# Design review: a nanobody against a Chloroflexota acylphosphatase

The surface this nanobody covers on its target, an acylphosphatase from Chloroflexota, is built around a loop and the helix that follows it. A second helix, another loop and the end of the chain form the edges. Nothing here has been tested at the bench: the structures and all effects on binding are a model's predictions.

Target sequence: MTPNSELAAVRAVVQGRVQGVFFRASVCWRARELALSGYVRNLPGGEAVEVRAEGERNRLEQLVNYLHKGPPAARVKRVETDWSGHTGEYTGFNIRY

Starting nanobody: QVQLVESGGGSVQAGGSLRLSCAASGRTSSISAMAWFRQAPGKERENVAVILLSGDGTYYAESVKGRFTISRDNAKNTVYLQMNSLKPEDTAVYYCAAITSEDYDFITPSGVSYWGQGTQVTVSS

A model of the two together, with the target as the first chain:
């Protein structure tokens, strides 16, 4: 057995101009490339997106780095993260409505 | 209400290049992203590349990264797929697709609002 990275979970809240700019679709694309599970959804108020992701810690960090950038039309002001233990409760990575 | 017309397909030897075009007409102001999908015989239609029309965001299937480039001509509502270093595995019908809402997942066919009729690409060894 050759673990490269500890399994983890992260919750991120991304604030800024992040709705109506394909933010959720681009996060799904990136998370699927990284073999992460979880979801992304718009939060009420029009200015925030919630991401919950699980997988290898180093890949989760790459996803969080992407969240600071987003697709070209996005303007990310802040990314707040909360790290926790892997639960294994998600299959795939999807937009949640 | 939106019509998509592909052109530029054909036959080419492995290692060669082709350039596909997709002209959009009708009520094109509703289009938020455009994409290319392809379907080989006996296989499911799969995403090849996506371009976001609100910026220069592009996304590629892993199998085509570094070989294919999606681009657009803003003035003419035309999207292109430059296909270099073609392989026999790239043989398929290529479909232009339009996506009209940022709510849709653009990787899957179910997120597509309008399809073109397709153009055949054949790559021989």
């Amino acid at each position: 057995m050759t673990p490269n990275s500890e399994l983890a979970a992260v919750r991120a809240v991304v604030q800024g101009r992040v709705q109506g700019v394909f933010f959720r679709a681009s996060v799904c694309w990136r998370a699927r490339e990284l073999a992460l599970s979880g979801y992304v959804r718009n939060l009420p108020g029009g200015e925030a997106v919630e991401v919950r992701a699980e997988g290898e810690r180093n890949r989760l960090e790459q996803l969080v780095n992407y969240l600071h950038k987003g697709p070209p039309a996005a303007r990310v002001k802040r990314v707040e993260t909360d790290w926790s233990g892997h639960t294994g409760e998600y299959t795939g990575f999807n937009i949640r409505y | 209400q939106v019509q998509l017309v592909e052109s530029g397909g054909g036959s080419v030897q492995a290692g060669g290049s082709l350039r596909l075009s997709c002209a959009a007409s009708g009520r094109t102001s509703s289009i938020s992203a455009m994409a290319w999908f392809r379907q080989a015989p006996g296989k499911e239609r799969e995403n090849v590349a996506v371009i976001l029309l609100s910026g220069d965001g592009t996304y590629y299937a892993e199998s085509v990264k570094g070989r294919f480039t999606i681009s657009r001509d803003n003035a003419k509502n035309t999207v292109y797929l430059q296909m270099n270093s073609l392989k026999p595995e790239d043989t398929a019908v290529y479909y232009c697709a339009a996506i009209t809402s940022e709510d849709y997942d653009f990787i899957t066919p179910s997120g597509v609002s309008y399809w073109g009729q397709g153009t055949q690409v054949t790559v021989s060894s």

Residues are numbered sequentially along each chain, without an antibody numbering scheme. The target's central loop contributes G20, V21 and F22, and the helix presents R24, A25, S26, W29, R32 and E33. Around them lie Y66, P71 to A73, I95 and Y97. Each trial edits the best nanobody so far, called the reference, and is compared with it.

## Trial 1: S32K

Binder S32, a small polar residue in CDR1, rests against target F22 and is replaced by lysine. Predicted affinity rises, and S32K enters the reference.

The lysine meets the same ring and finds no new partner. Its long hydrocarbon stem may cover the aromatic surface better than serine does, although the contacts alone do not establish this.

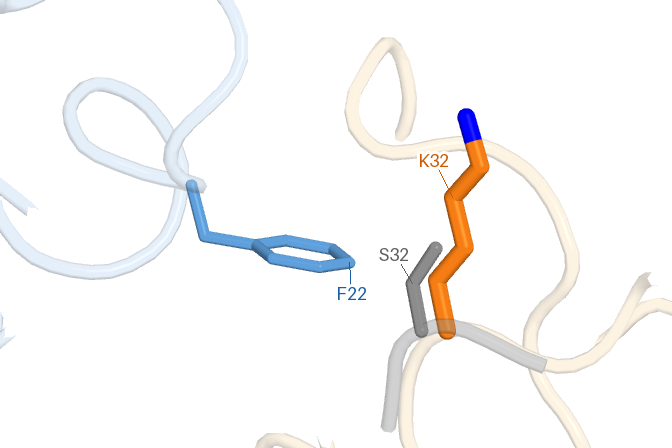
S32K beside target F22, with the old side chain in gray, the new one in orange and target residues in blue. Here and below, any dashes link polar atoms that lie close in one sampled model; the text follows the consensus of the predictions, so the two can differ.

## Trial 2: S54A and Y104A

Two peripheral binder residues become alanine. S54 in CDR2 only grazes target A73, while Y104 in CDR3 brushes target A25, I95 and Y97. The pair is expected to enhance affinity, so both edits are carried forward.

The alanines keep those light contacts, with A54 also skimming target P72 and A104 target F22. The large tyrosine appears dispensable, but neither edit can be credited separately.

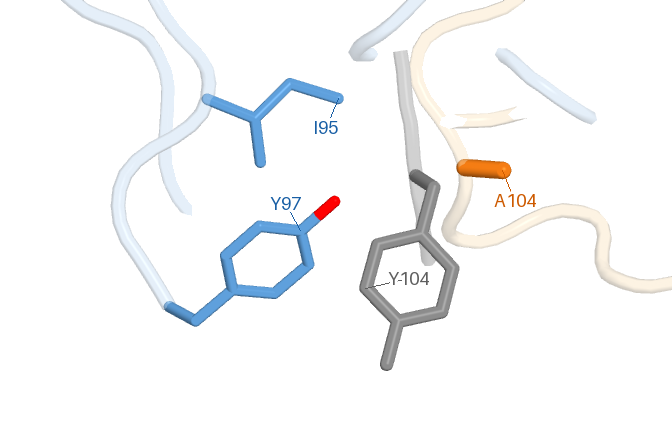
Y104A near target I95 and Y97.

## Trial 3: L52I and D103Y

In CDR2, L52 lies against target F22 and becomes isoleucine. In CDR3, D103 becomes tyrosine; the aspartate forms a salt bridge with target R24 and a backbone hydrogen bond with target Y97. Predicted affinity falls sharply, and the reference stands.

I52 still meets F22. Y103 leans on target G20 and makes a backbone hydrogen bond with R24, but the salt bridge and the Y97 bond are gone. Gains elsewhere, including a hydrogen bond from binder Y59 to target S26, do not compensate. Losing the charge pair is a plausible cause, though the altered branching at 52 may contribute.

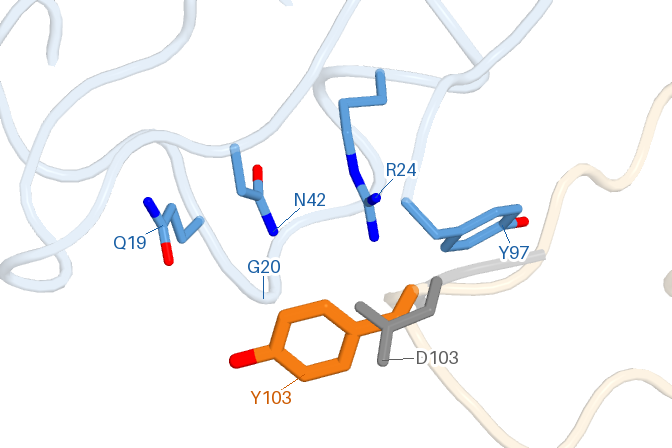
D103Y among target Q19, G20, R24, N42 and Y97.

## Trial 4: G57V

Valine replaces G57, a CDR2 residue in only glancing contact with target P72. This is expected to reduce affinity greatly and is not kept.

V57 presses against P72, while binder Y59 trades its packing against target S26 for a hydrogen bond. Glycine allows backbone angles that are unfavorable for valine, so the new contact may come at the cost of a strained or crowded loop.

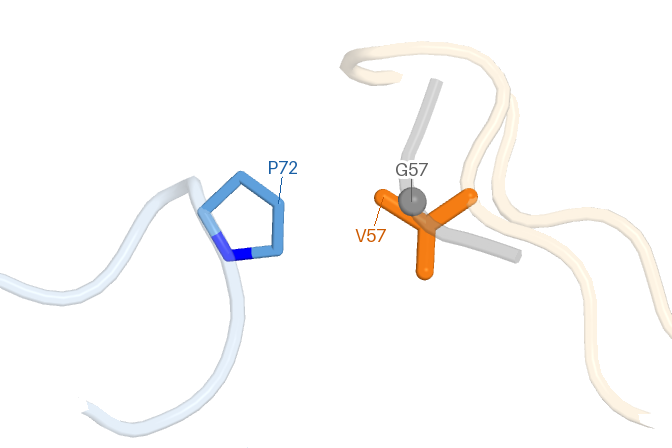
G57V next to target P72.

## Trial 5: F106I

The ring of F106 in CDR3 sits against target F22 and A25. With isoleucine in its place, predicted affinity falls a long way, and phenylalanine stays.

I106 reaches the same two residues, and binder N47 and V50 gain contact with target W29, so no lost partner explains the result. A broad, flat ring probably fills this space between the target's loop and helix better than a smaller, branched side chain.

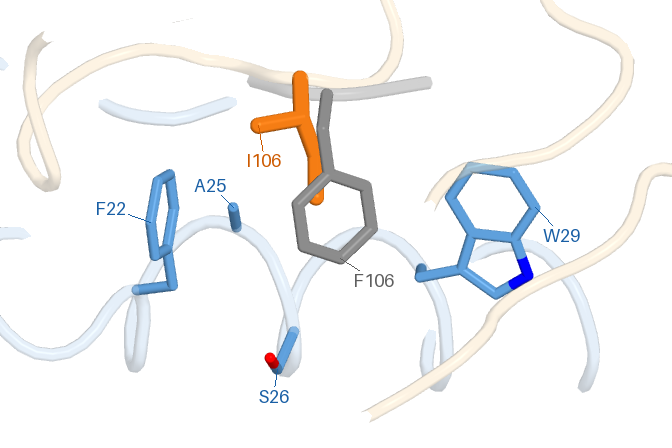
F106I with target F22, A25, S26 and W29.

## Trial 6: I107A

Next along CDR3, I107 lies against target W29 and is shortened to alanine. The edit is expected to enhance affinity and joins the reference.

A107 retains the W29 contact. Binder N47, in the framework, now meets that tryptophan too, and binder Y59 hydrogen-bonds to target S26. Less bulk may let the nanobody settle more comfortably on the helix. Both added contacts also appear in trials 3 and 5, however, so they cannot by themselves explain the gain.

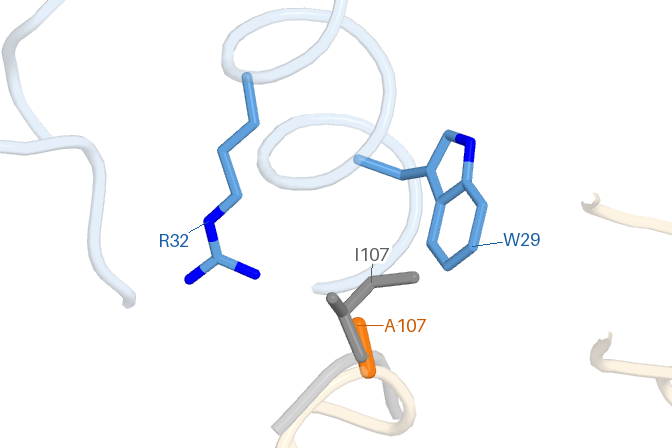
I107A beside target W29 and R32.

## Trial 7: F106Y

In the current reference, binder F106 touches target F22, A25 and W29. Tyrosine keeps the ring and adds a hydroxyl. Predicted affinity falls, leaving the reference unchanged.

Y106 holds all those contacts and hydrogen-bonds to the backbone of target S26, while binder Y59 loses its own bond to S26. The new bond may not repay the cost of fitting a polar group into a greasy space. Together with F106I, this suggests a preference for a ring that is entirely nonpolar.

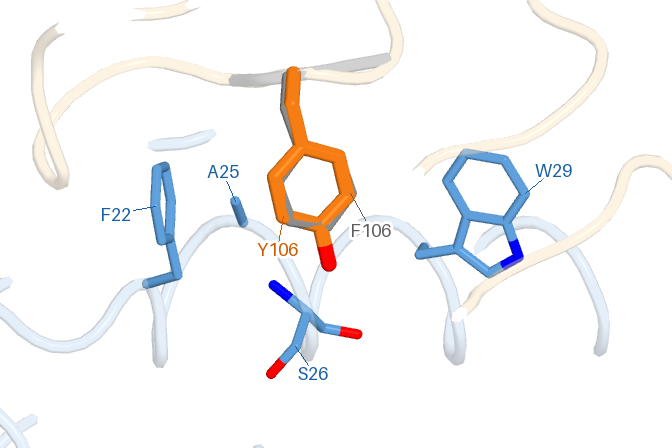
F106Y with target F22, A25, S26 and W29.

## Trial 8: A54Y

Binder A54, which skims target P72 and A73 from CDR2, is enlarged to tyrosine. Predicted affinity is essentially unchanged, and the reference keeps alanine.

Y54 makes firmer contact with A73, and the bond from binder Y59 to target S26 disappears. These effects may cancel, or this edge of the interface may simply have room for a ring without rewarding it.

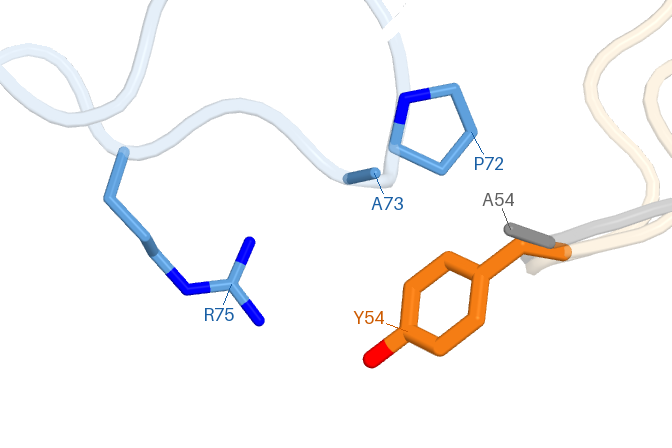
A54Y near target P72, A73 and R75.

## Trial 9: D105W

D105 in CDR3 forms a salt bridge with target R32. Replacing it with tryptophan is expected to reduce affinity, so the edit is set aside.

The indole spreads across target A25, C28, W29, R32 and I95, but it cannot pair with the arginine's charge. That broad contact seems to be worth less than the salt bridge it displaces.

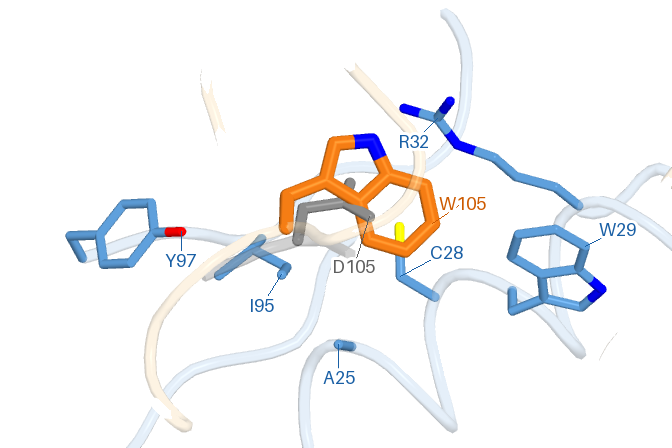
D105W against target A25, C28, W29, R32, I95 and Y97.

## Trial 10: L52K

This time binder L52, the CDR2 neighbor of target F22, is edited alone, to lysine. Predicted affinity falls and leucine is retained.

K52 still reaches F22, but binder Y59 no longer nestles against target S26. A new backbone hydrogen bond between binder E102 and F22 does not make up the difference. Lysine probably fits less snugly than leucine here, and it brings a charge with no acidic partner.

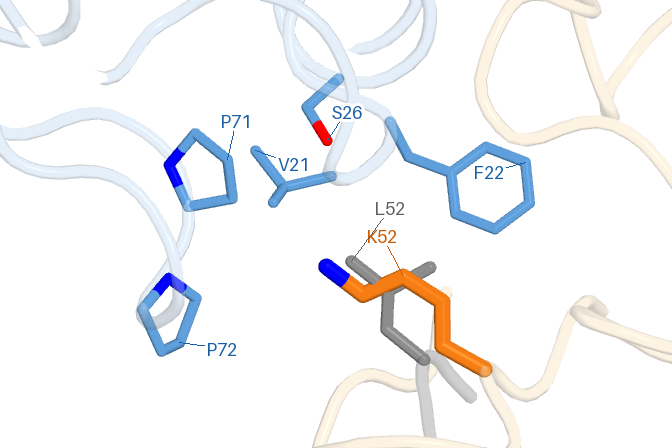
L52K among target V21, F22, S26, P71 and P72.

## Trial 11: D105K

Lysine reverses the charge of binder D105, the salt-bridge partner of target R32. A large fall in predicted affinity follows, and the aspartate remains.

K105 hydrogen-bonds to target N94 and touches target I95, but it places a positive charge close to R32. The series is consistent with simple electrostatics: the acid does best, neutral tryptophan gives up the attraction, and lysine adds repulsion.

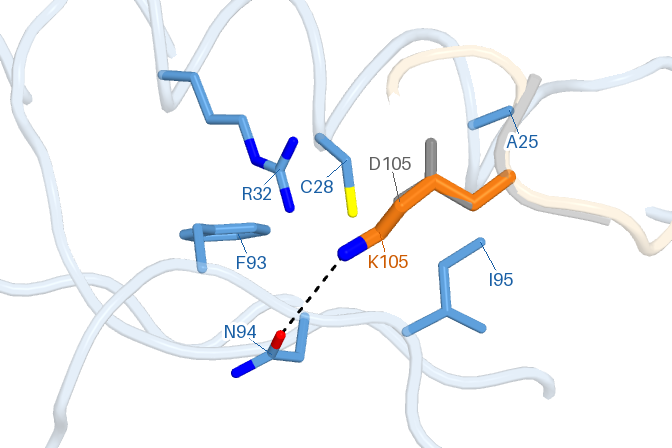
D105K with target A25, C28, R32, F93, N94 and I95.

## Trial 12: Y59I

Y59 in CDR2 lies across target S26 and W29 and hydrogen-bonds to the serine. Changing it to isoleucine is expected to reduce affinity; the reference is unaltered.

I59 keeps only the W29 contact. Tyrosine likely suits this spot because it can serve both a polar and an aromatic neighbor, although this edit cannot separate the value of the hydroxyl from that of the ring.

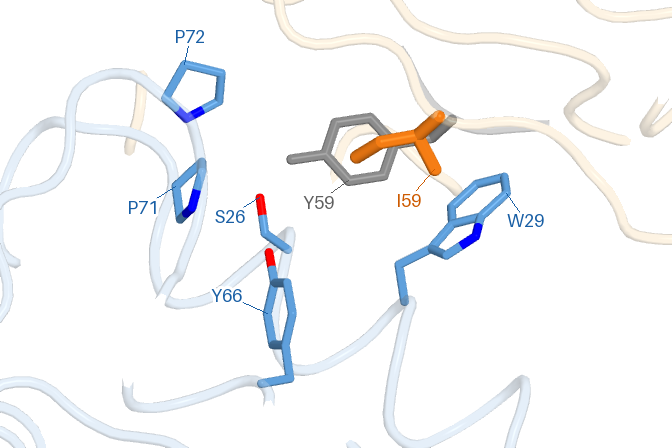
Y59I with target S26, W29, Y66, P71 and P72.

## Trial 13: A104I

A104 in CDR3, loosely in touch with target F22, A25, I95 and Y97, becomes isoleucine. Predicted affinity holds about level, and the edit is not adopted.

I104 still only brushes A25, I95 and Y97, and no longer reaches F22. As with the original tyrosine, a larger side chain finds no firm contact, which suggests that this position lies outside the tightly fitted core.

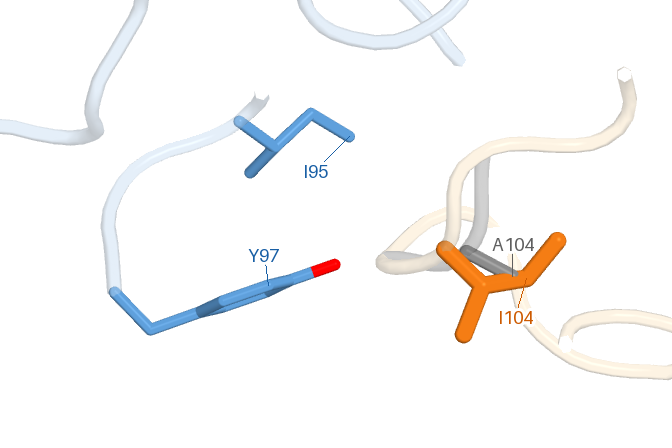
A104I near target I95 and Y97.

## Trial 14: A33P and L52F

Binder A33 in CDR1 and L52 in CDR2 both rest against target F22. They become proline and phenylalanine, respectively. Together they are expected to reduce affinity substantially, and neither is kept.

Both still contact F22. F52 also extends to target P71 and P72, and binder Y59 gains a hydrogen bond to target Y66. The added contacts do not account for the loss. Proline may distort CDR1, or the larger ring may crowd the site; the paired edit cannot distinguish these.

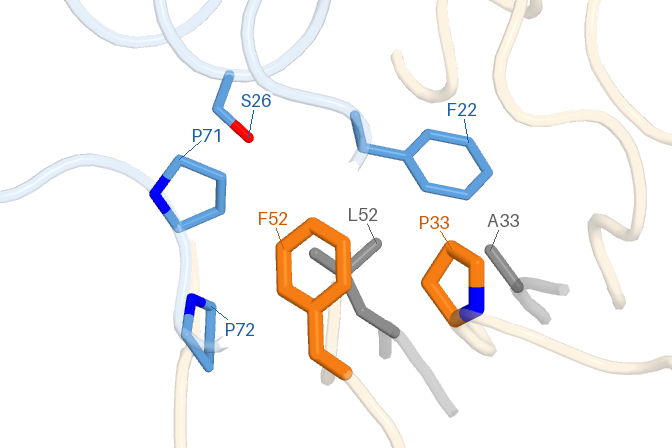
L52F and A33P around target F22, S26, P71 and P72.

## Trial 15: L52V and I99P

Binder L52 is shortened to valine, and I99 in CDR3 becomes proline. Both original side chains touch target F22. Predicted affinity falls steeply, so the reference carries on without them.

V52 stays against F22, but P99 has no stable contact with the target. Binder E102 also loses target V21, and binder Y59 loses its bond to target S26. Proline may reshape CDR3 and loosen its hold on the central loop, though the shorter valine could share responsibility.

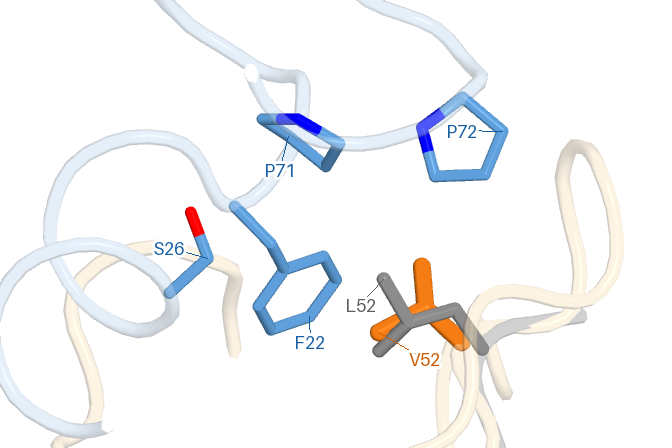
L52V with target F22, S26, P71 and P72.

## Trial 16: D103E and A107V

Two CDR3 residues grow slightly. D103, which pairs with target R24 and makes a backbone hydrogen bond with target Y97, becomes glutamate. A107, against target W29, becomes valine. The combination is expected to reduce affinity and is dropped.

E103 keeps the Y97 bond but loses the salt bridge despite having the same charge. V107 only grazes target W29 and R32, and the N47 contact and Y59 hydrogen bond that came with I107A vanish. An overlong acid and renewed bulk at 107 are both plausible causes, and neither is isolated.

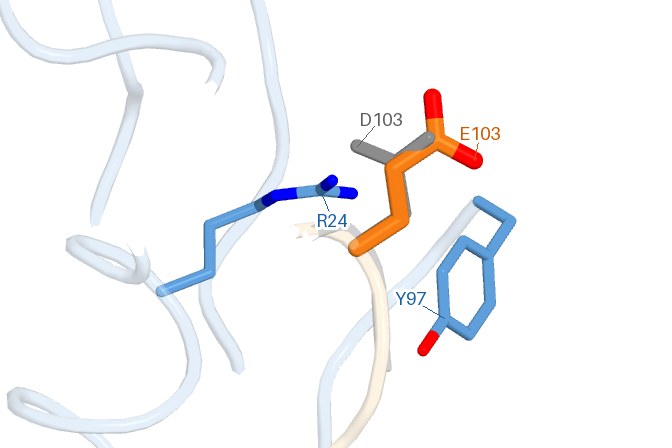
D103E beside target R24 and Y97.

## The resulting design

The best design overall is the reference established in trial 6, carrying S32K, S54A, Y104A and I107A. Its predicted affinity is far above that of the starting nanobody, and its interface is modelled with confidence.

Final sequence: QVQLVESGGGSVQAGGSLRLSCAASGRTSSIKAMAWFRQAPGKERENVAVILLAGDGTYYAESVKGRFTISRDNAKNTVYLQMNSLKPEDTAVYYCAAITSEDADFATPSGVSYWGQGTQVTVSS

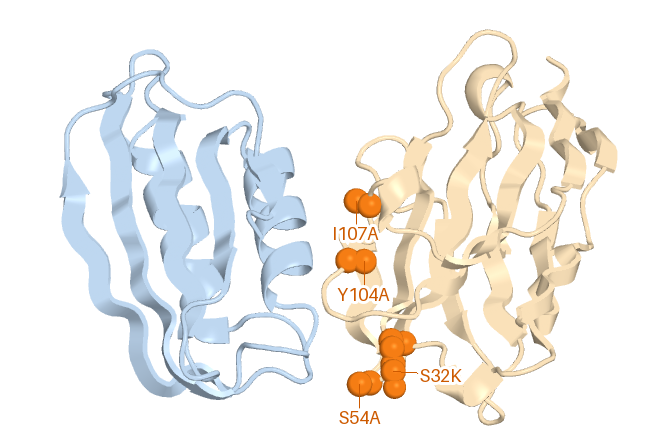
The whole final complex, with the target in pale blue, the binder in pale orange and side chains that differ from the start as orange spheres.

## What this target wants from a binder

The predictions favor close, largely nonpolar cover for the target's two aromatic residues. Target F22 is surrounded by binder K32, A33, L52, I99, E102 and F106. Phenylalanine is preferred at 106 over both isoleucine and tyrosine, and lysine over serine at 32. Every design that replaces L52 fares worse, although only L52K tests that position alone. At target W29, the favored arrangement is a small residue at binder 107 and a tyrosine at 59 that also reaches target S26.

The target's arginines call for acids. Binder D105 opposite R32 has direct support, while the case for D103 opposite R24 rests on paired edits. In the framework, binder K65 pairs with target E33 and binder E62 sits near that same negative charge, but neither is tested.

The predictions argue against a positive charge at binder 105, valine in place of G57 and, less certainly, prolines at 33 or 99. Extra bulk at the peripheral positions 54 and 104 brings no predicted benefit. Throughout, well-fitted side chains and intact charge pairs are favored over simply touching more of the target.